Biochemist: What is the target, and where does the binder sit? These are the sequences.

Target: MHSGLNLAKADPRPIYLQIIEQVRQRIALGDWPAGFGLPSIRELSAELRVSVITVKRAYFELEREGVIVTRHGIGSVVAEVPDLQDRLFEAQLQPLLETLADLAVRHQLPIEALRARLAEAIRRAEDCS

Starting minibinder, 63 residues: SRRERRRRVMERLFSNPDDVDEVDRLLDRAIAGDPAAQREAERVFEQNGLSLDELRELMREAA

Modelled complex:
Amino acid sequence: MHSGLNLAKADPRPIYLQIIEQVRQRIALGDWPAGFGLPSIRELSAELRVSVITVKRAYFELEREGVIVTRHGIGSVVAEVPDLQDRLFEAQLQPLLETLADLAVRHQLPIEALRARLAEAIRRAEDCS
Amino acid sequence: SRRERRRRVMERLFSNPDDVDEVDRLLDRAIAGDPAAQREAERVFEQNGLSLDELRELMREAA
């Protein structure tokens, strides 16, 4: 797809949240660097077959978070703020780490066993990239 | 008034004032019986995680 955004039918979340999360992911992973031009609201609405109001809501929330900036005559771009990519990555990572830690403590999984399982998961992810 | 109450509810549901105004105008057309506006209002509510029960309540309060 032109934007690379993909709305999943099986995802039970409201579409505006899916748009927000996928934009954050593109930036966190480096696919959309600082200053990158987002699709216009109308272009994304047409591409995803989503109401203009819904895309506008997603973009408004992203701008409120400081993730994108709307510039007169240009449209919306990824904010040119130091460490934005790292900040979005950490925001994605931290709750996953907390969930993992909670599970490990509850199952009394030793740190060494957890590290081994994480290393295996990383290896599998690298094989699929 | 009922319209003011509707708007306050809308402001809690949508954070952007421009979106509140846009949906408010959409609801006016839907209440007036425009079938395209009714379909679009349902689409917007669903896509933003709002139930059709909430839409019906907002339309009743506007009447």

Structural biologist: It is a bacterial transcriptional regulator of the GntR family. Its site centres on Pro14 to Tyr16, the loop from Arg49 to Ser51, and a helix bearing Ile53, Thr54, Lys56, Arg57 and Phe60. All structures and binding effects here are computed, not measured.

Biochemist: The first trial is S15H. What happens?

Structural biologist: Ser15, in a binder loop, rests against the target's Phe60 and hydrogen-bonds to its Glu61. The mutation leaves predicted affinity about the same. Histidine only grazes both residues, suggesting that these contacts contribute little. The starting sequence remains the working design.

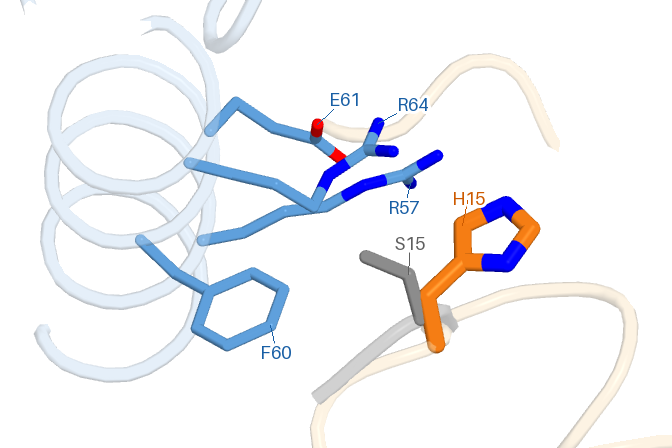
S15H, with the old side chain gray, the new one orange, and target Arg57, Phe60, Glu61 and Arg64 blue. Dashes in these pictures mark polar contacts in a single prediction; the discussion ignores those that don't recur across predictions.

Biochemist: What about V23I, in the binder's second helix?

Structural biologist: Val23 touches target Ile53. The variant ranks about level, so valine stays. Isoleucine meets the same residue, and its extra carbon apparently adds little.

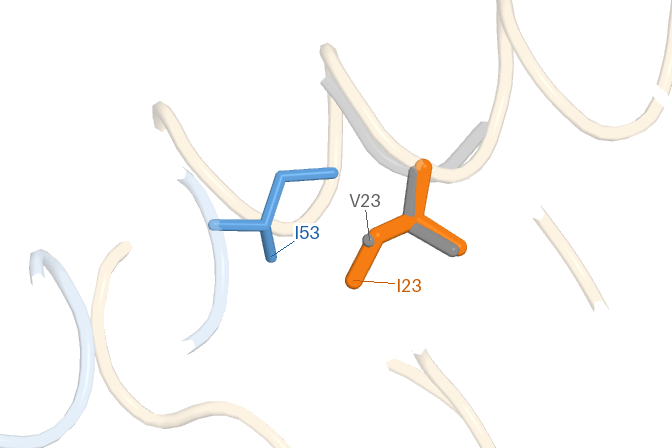
V23I beside target Ile53.

Biochemist: And E11A, in the first helix?

Structural biologist: Binder Glu11 has no lasting contact with the target. Predicted binding is essentially unchanged, and the mutation is dropped. Alanine makes no steady contact either, which probably explains it.

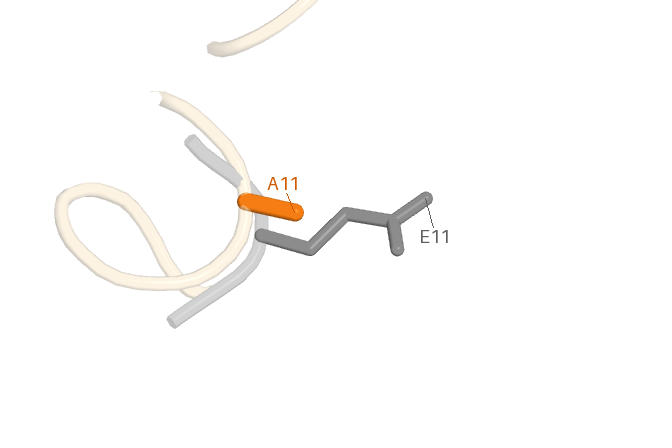
E11A, with no target residue near enough to draw.

Biochemist: What does F14L do in that helix?

Structural biologist: Binder Phe14 lies against target Arg57. The variant performs comparably in silico and is not kept. Leucine loses that contact, while the backbone of binder Arg12 gains a hydrogen bond to Arg57, possibly compensating.

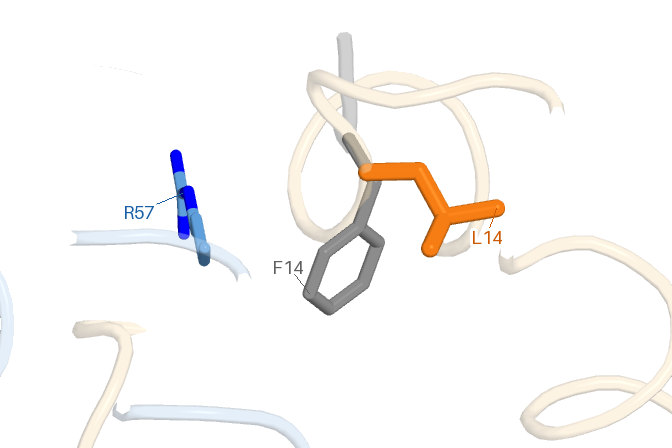
F14L near target Arg57.

Biochemist: How does N48D fare, in the third helix?

Structural biologist: Binder Asn48 nestles against target Tyr16 and Arg57, hydrogen-bonding to Thr54 and Arg57. The variant is predicted to bind far more weakly, and it cannot be placed reliably. Aspartate might look attractive beside arginine, but it lacks the amide's hydrogen-bond donor, which this spot may need.

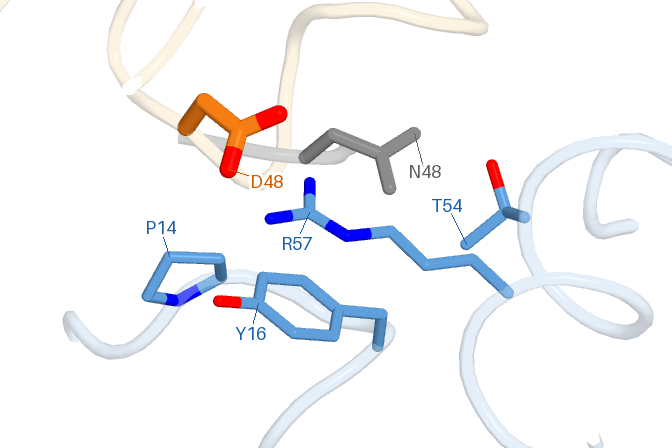
N48D laid onto the earlier design's pose, with target Pro14, Tyr16, Thr54 and Arg57.

Biochemist: And next door, Q47L?

Structural biologist: Binder Gln47 forms backbone-to-backbone hydrogen bonds with target Ile15 and Tyr16. It also touches Ile15, Val50 and Thr54, and hydrogen-bonds to Thr54 and the Ser51 backbone. Leucine ranks lower and is discarded. Its binding geometry is uncertain, but losing the side chain's hydrogen bonds is a plausible cause.

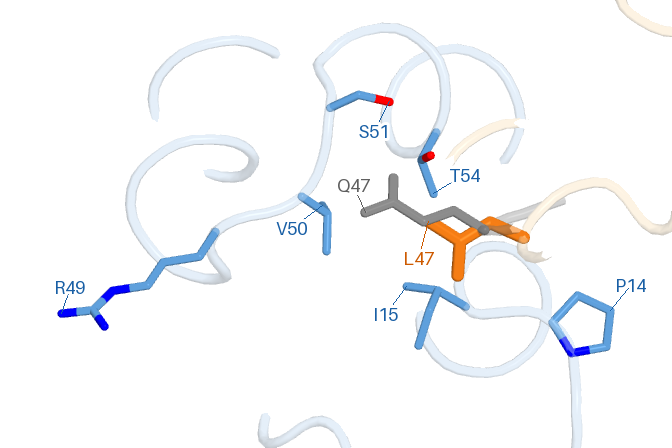
Q47L among target Pro14, Ile15, Arg49, Val50, Ser51 and Thr54.

Biochemist: What about Q47E?

Structural biologist: This replaces the same glutamine, with its bonds to target Ser51 and Thr54. Predicted affinity is higher, and Q47E joins the working design. Glutamate keeps the same contacts, so they alone don't explain the gain. Perhaps its carboxylate accepts those hydrogen bonds more strongly, or suits the site's positive charge.

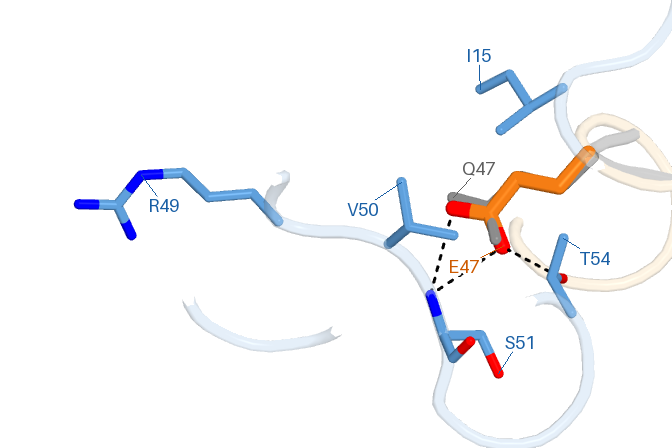
Q47E among target Ile15, Arg49, Val50, Ser51 and Thr54.

Biochemist: On that background, what does G49A do?

Structural biologist: Gly49, in a binder loop, just brushes target Pro14. Alanine underperforms in silico, so glycine stays. The new methyl group does rest on Pro14, but the loop may need a backbone shape that glycine adopts more easily.

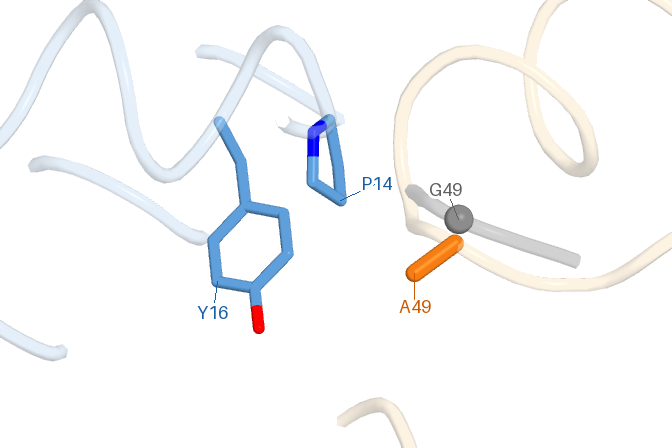
G49A beside target Pro14 and Tyr16.

Biochemist: And V44A, in the third helix?

Structural biologist: Binder Val44 presses against target Ile53. The variant is predicted to bind more weakly and is set aside. No dependable arrangement emerges, though alanine is probably too small to cover that hydrophobic side chain.

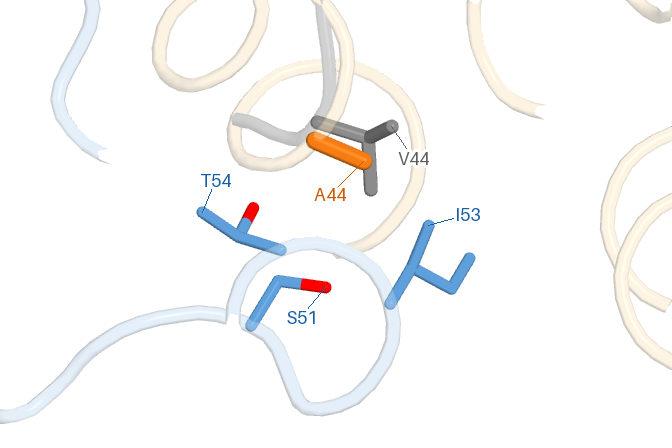
V44A with target Ser51, Ile53 and Thr54.

Biochemist: What happens with N48F?

Structural biologist: Binder Asn48 still touches target Tyr16 and hydrogen-bonds to Thr54 and Arg57. Phenylalanine ranks lower than the working design, with its placement unresolved. Taken with the aspartate result, this suggests the position wants a compact, neutral amide, and asparagine stays.

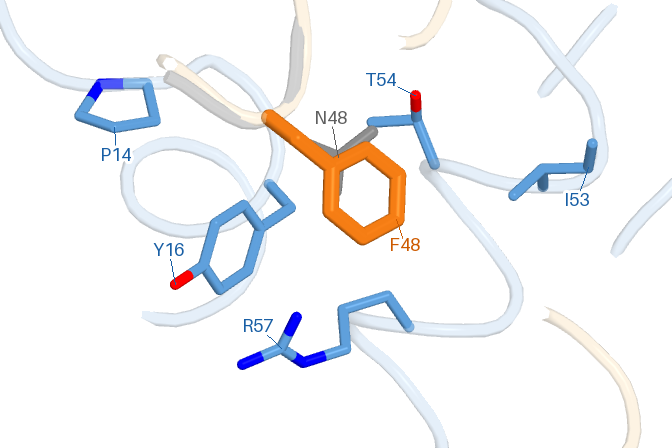
N48F with target Pro14, Tyr16, Ile53, Thr54 and Arg57.

Biochemist: How does V23I behave with Q47E present?

Structural biologist: Binder Val23 still leans on target Ile53. Again predicted affinity hardly moves, and valine is retained. Isoleucine keeps the contact, so either branched side chain seems adequate.

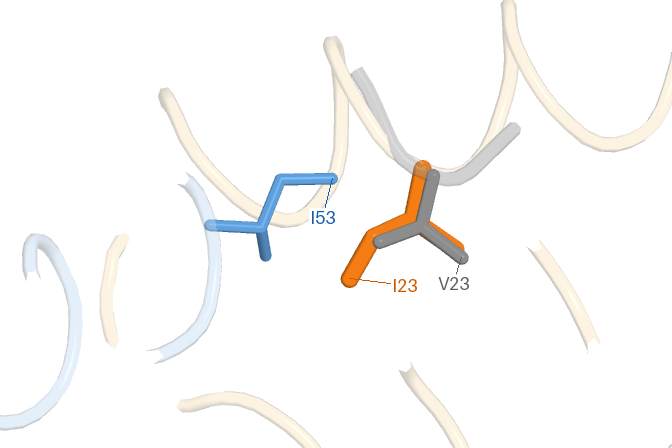
V23I next to target Ile53.

Biochemist: And F14P?

Structural biologist: This removes the binder ring lying against target Arg57. The variant ranks about the same and is not carried forward. Proline still touches Arg57, and the backbone hydrogen bond to that arginine shifts from binder Leu13 to Arg12. Binder Ser15 loses its bond to target Glu61, and binder Arg43 its contact with target Val50. As with leucine, the aromatic ring appears dispensable.

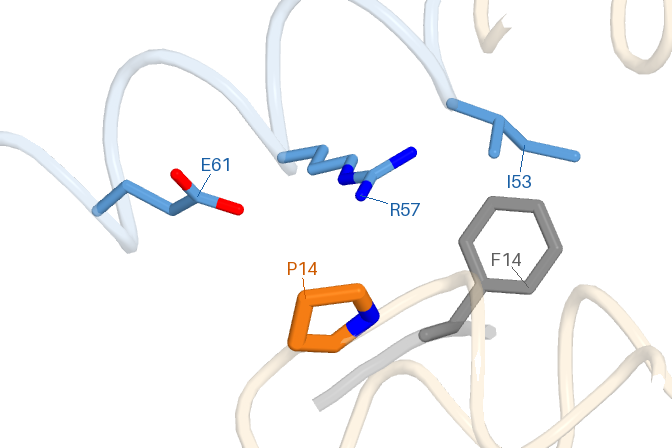
F14P with target Ile53, Arg57 and Glu61.

Biochemist: What does G49D do?

Structural biologist: Binder Gly49 has only its glancing contact with target Pro14. Predicted affinity is far lower with aspartate, so it is rejected. The complex has no trustworthy geometry. Both replacements fit a need for glycine in this loop, and a larger, charged group may add a further penalty.

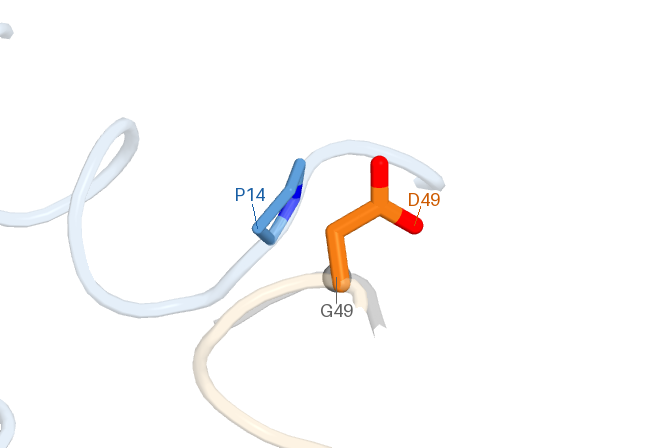
G49D beside target Pro14.

Biochemist: What about E22S, in the second helix?

Structural biologist: Binder Glu22 touches target Ile53 and forms a salt bridge with Lys56. Serine roughly matches the working design in silico and is not adopted. It keeps the Ile53 contact without the salt bridge, which suggests that this charge pair is worth little.

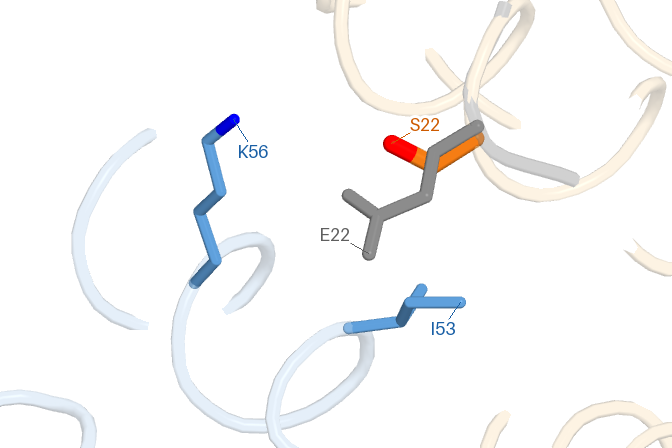
E22S with target Ile53 and Lys56.

Biochemist: And L13H, in the first helix?

Structural biologist: Binder Leu13 hydrogen-bonds through its backbone to target Arg57. The variant is predicted to bind far more tightly, making Q47E+L13H the working design. Histidine keeps that backbone bond, while binder Ser15 loses its bond to target Glu61. These contacts don't account for the gain.

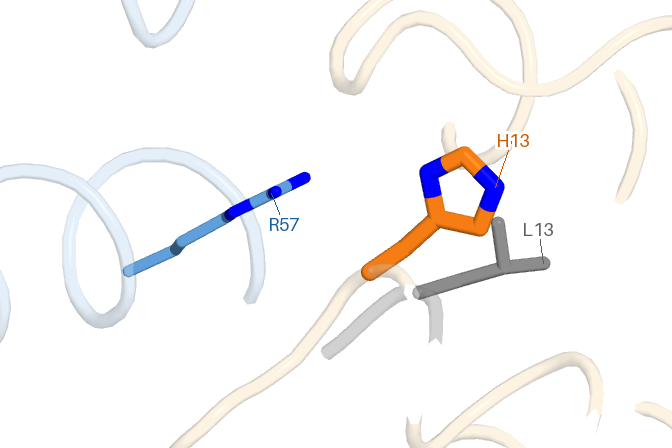
L13H beside target Arg57.

Biochemist: How does D19L fare, in the second helix?

Structural biologist: Binder Asp19 forms a salt bridge with target Lys56. Leucine outperforms it in silico and is kept. It lies against target Lys56 and Arg57, while binder Glu22 loses contact with target Ile53. Lysine and arginine have long hydrocarbon stems, and covering them may be worth more than the lost charge pair.

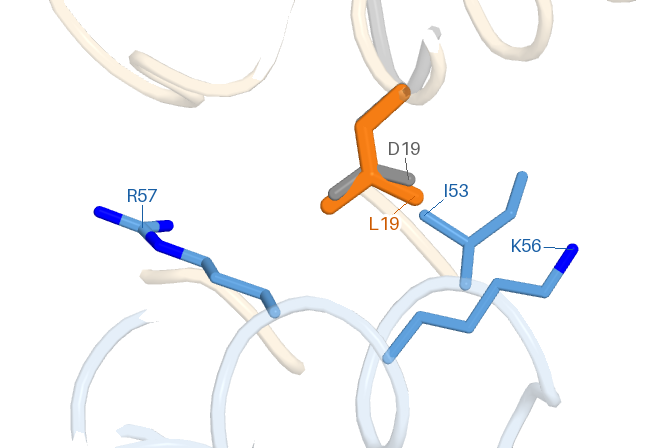
D19L with target Ile53, Lys56 and Arg57.

Biochemist: Which design is best overall?

Structural biologist: L13H+D19L+Q47E, which ranks far higher than the start and has a confidently predicted interface.

Its sequence is: SRRERRRRVMERHFSNPDLVDEVDRLLDRAIAGDPAAQREAERVFEENGLSLDELRELMREAA

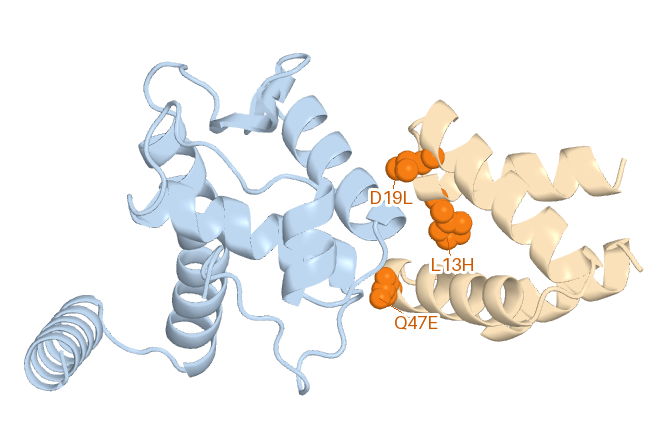
The whole final complex, with the target pale blue, the binder pale orange, and side chains that differ from the start as orange spheres.

Biochemist: So what does this target want from a binder?

Structural biologist: The predictions favor an interface anchored on the binder's third helix. Glu47 supplies hydrogen-bond acceptors for target Ser51 and Thr54, with its backbone paired to target Ile15 and Tyr16. Binder Asn48 offers a neutral amide to target Thr54 and Arg57, binder Val44 covers target Ile53, and glycine suits binder position 49. Elsewhere on the binder, they favor leucine at 19, against target Lys56 and Arg57, and histidine at 13, for reasons that remain unclear.

Binder positions 11, 14, 15, 22 and 23 tolerate the replacements tried, and neither salt bridge to target Lys56 looks individually essential. The predictions argue against shrinking Val44, putting a nonpolar leucine at 47, replacing Asn48 with an acid or a bulky ring, or adding a side chain at 49.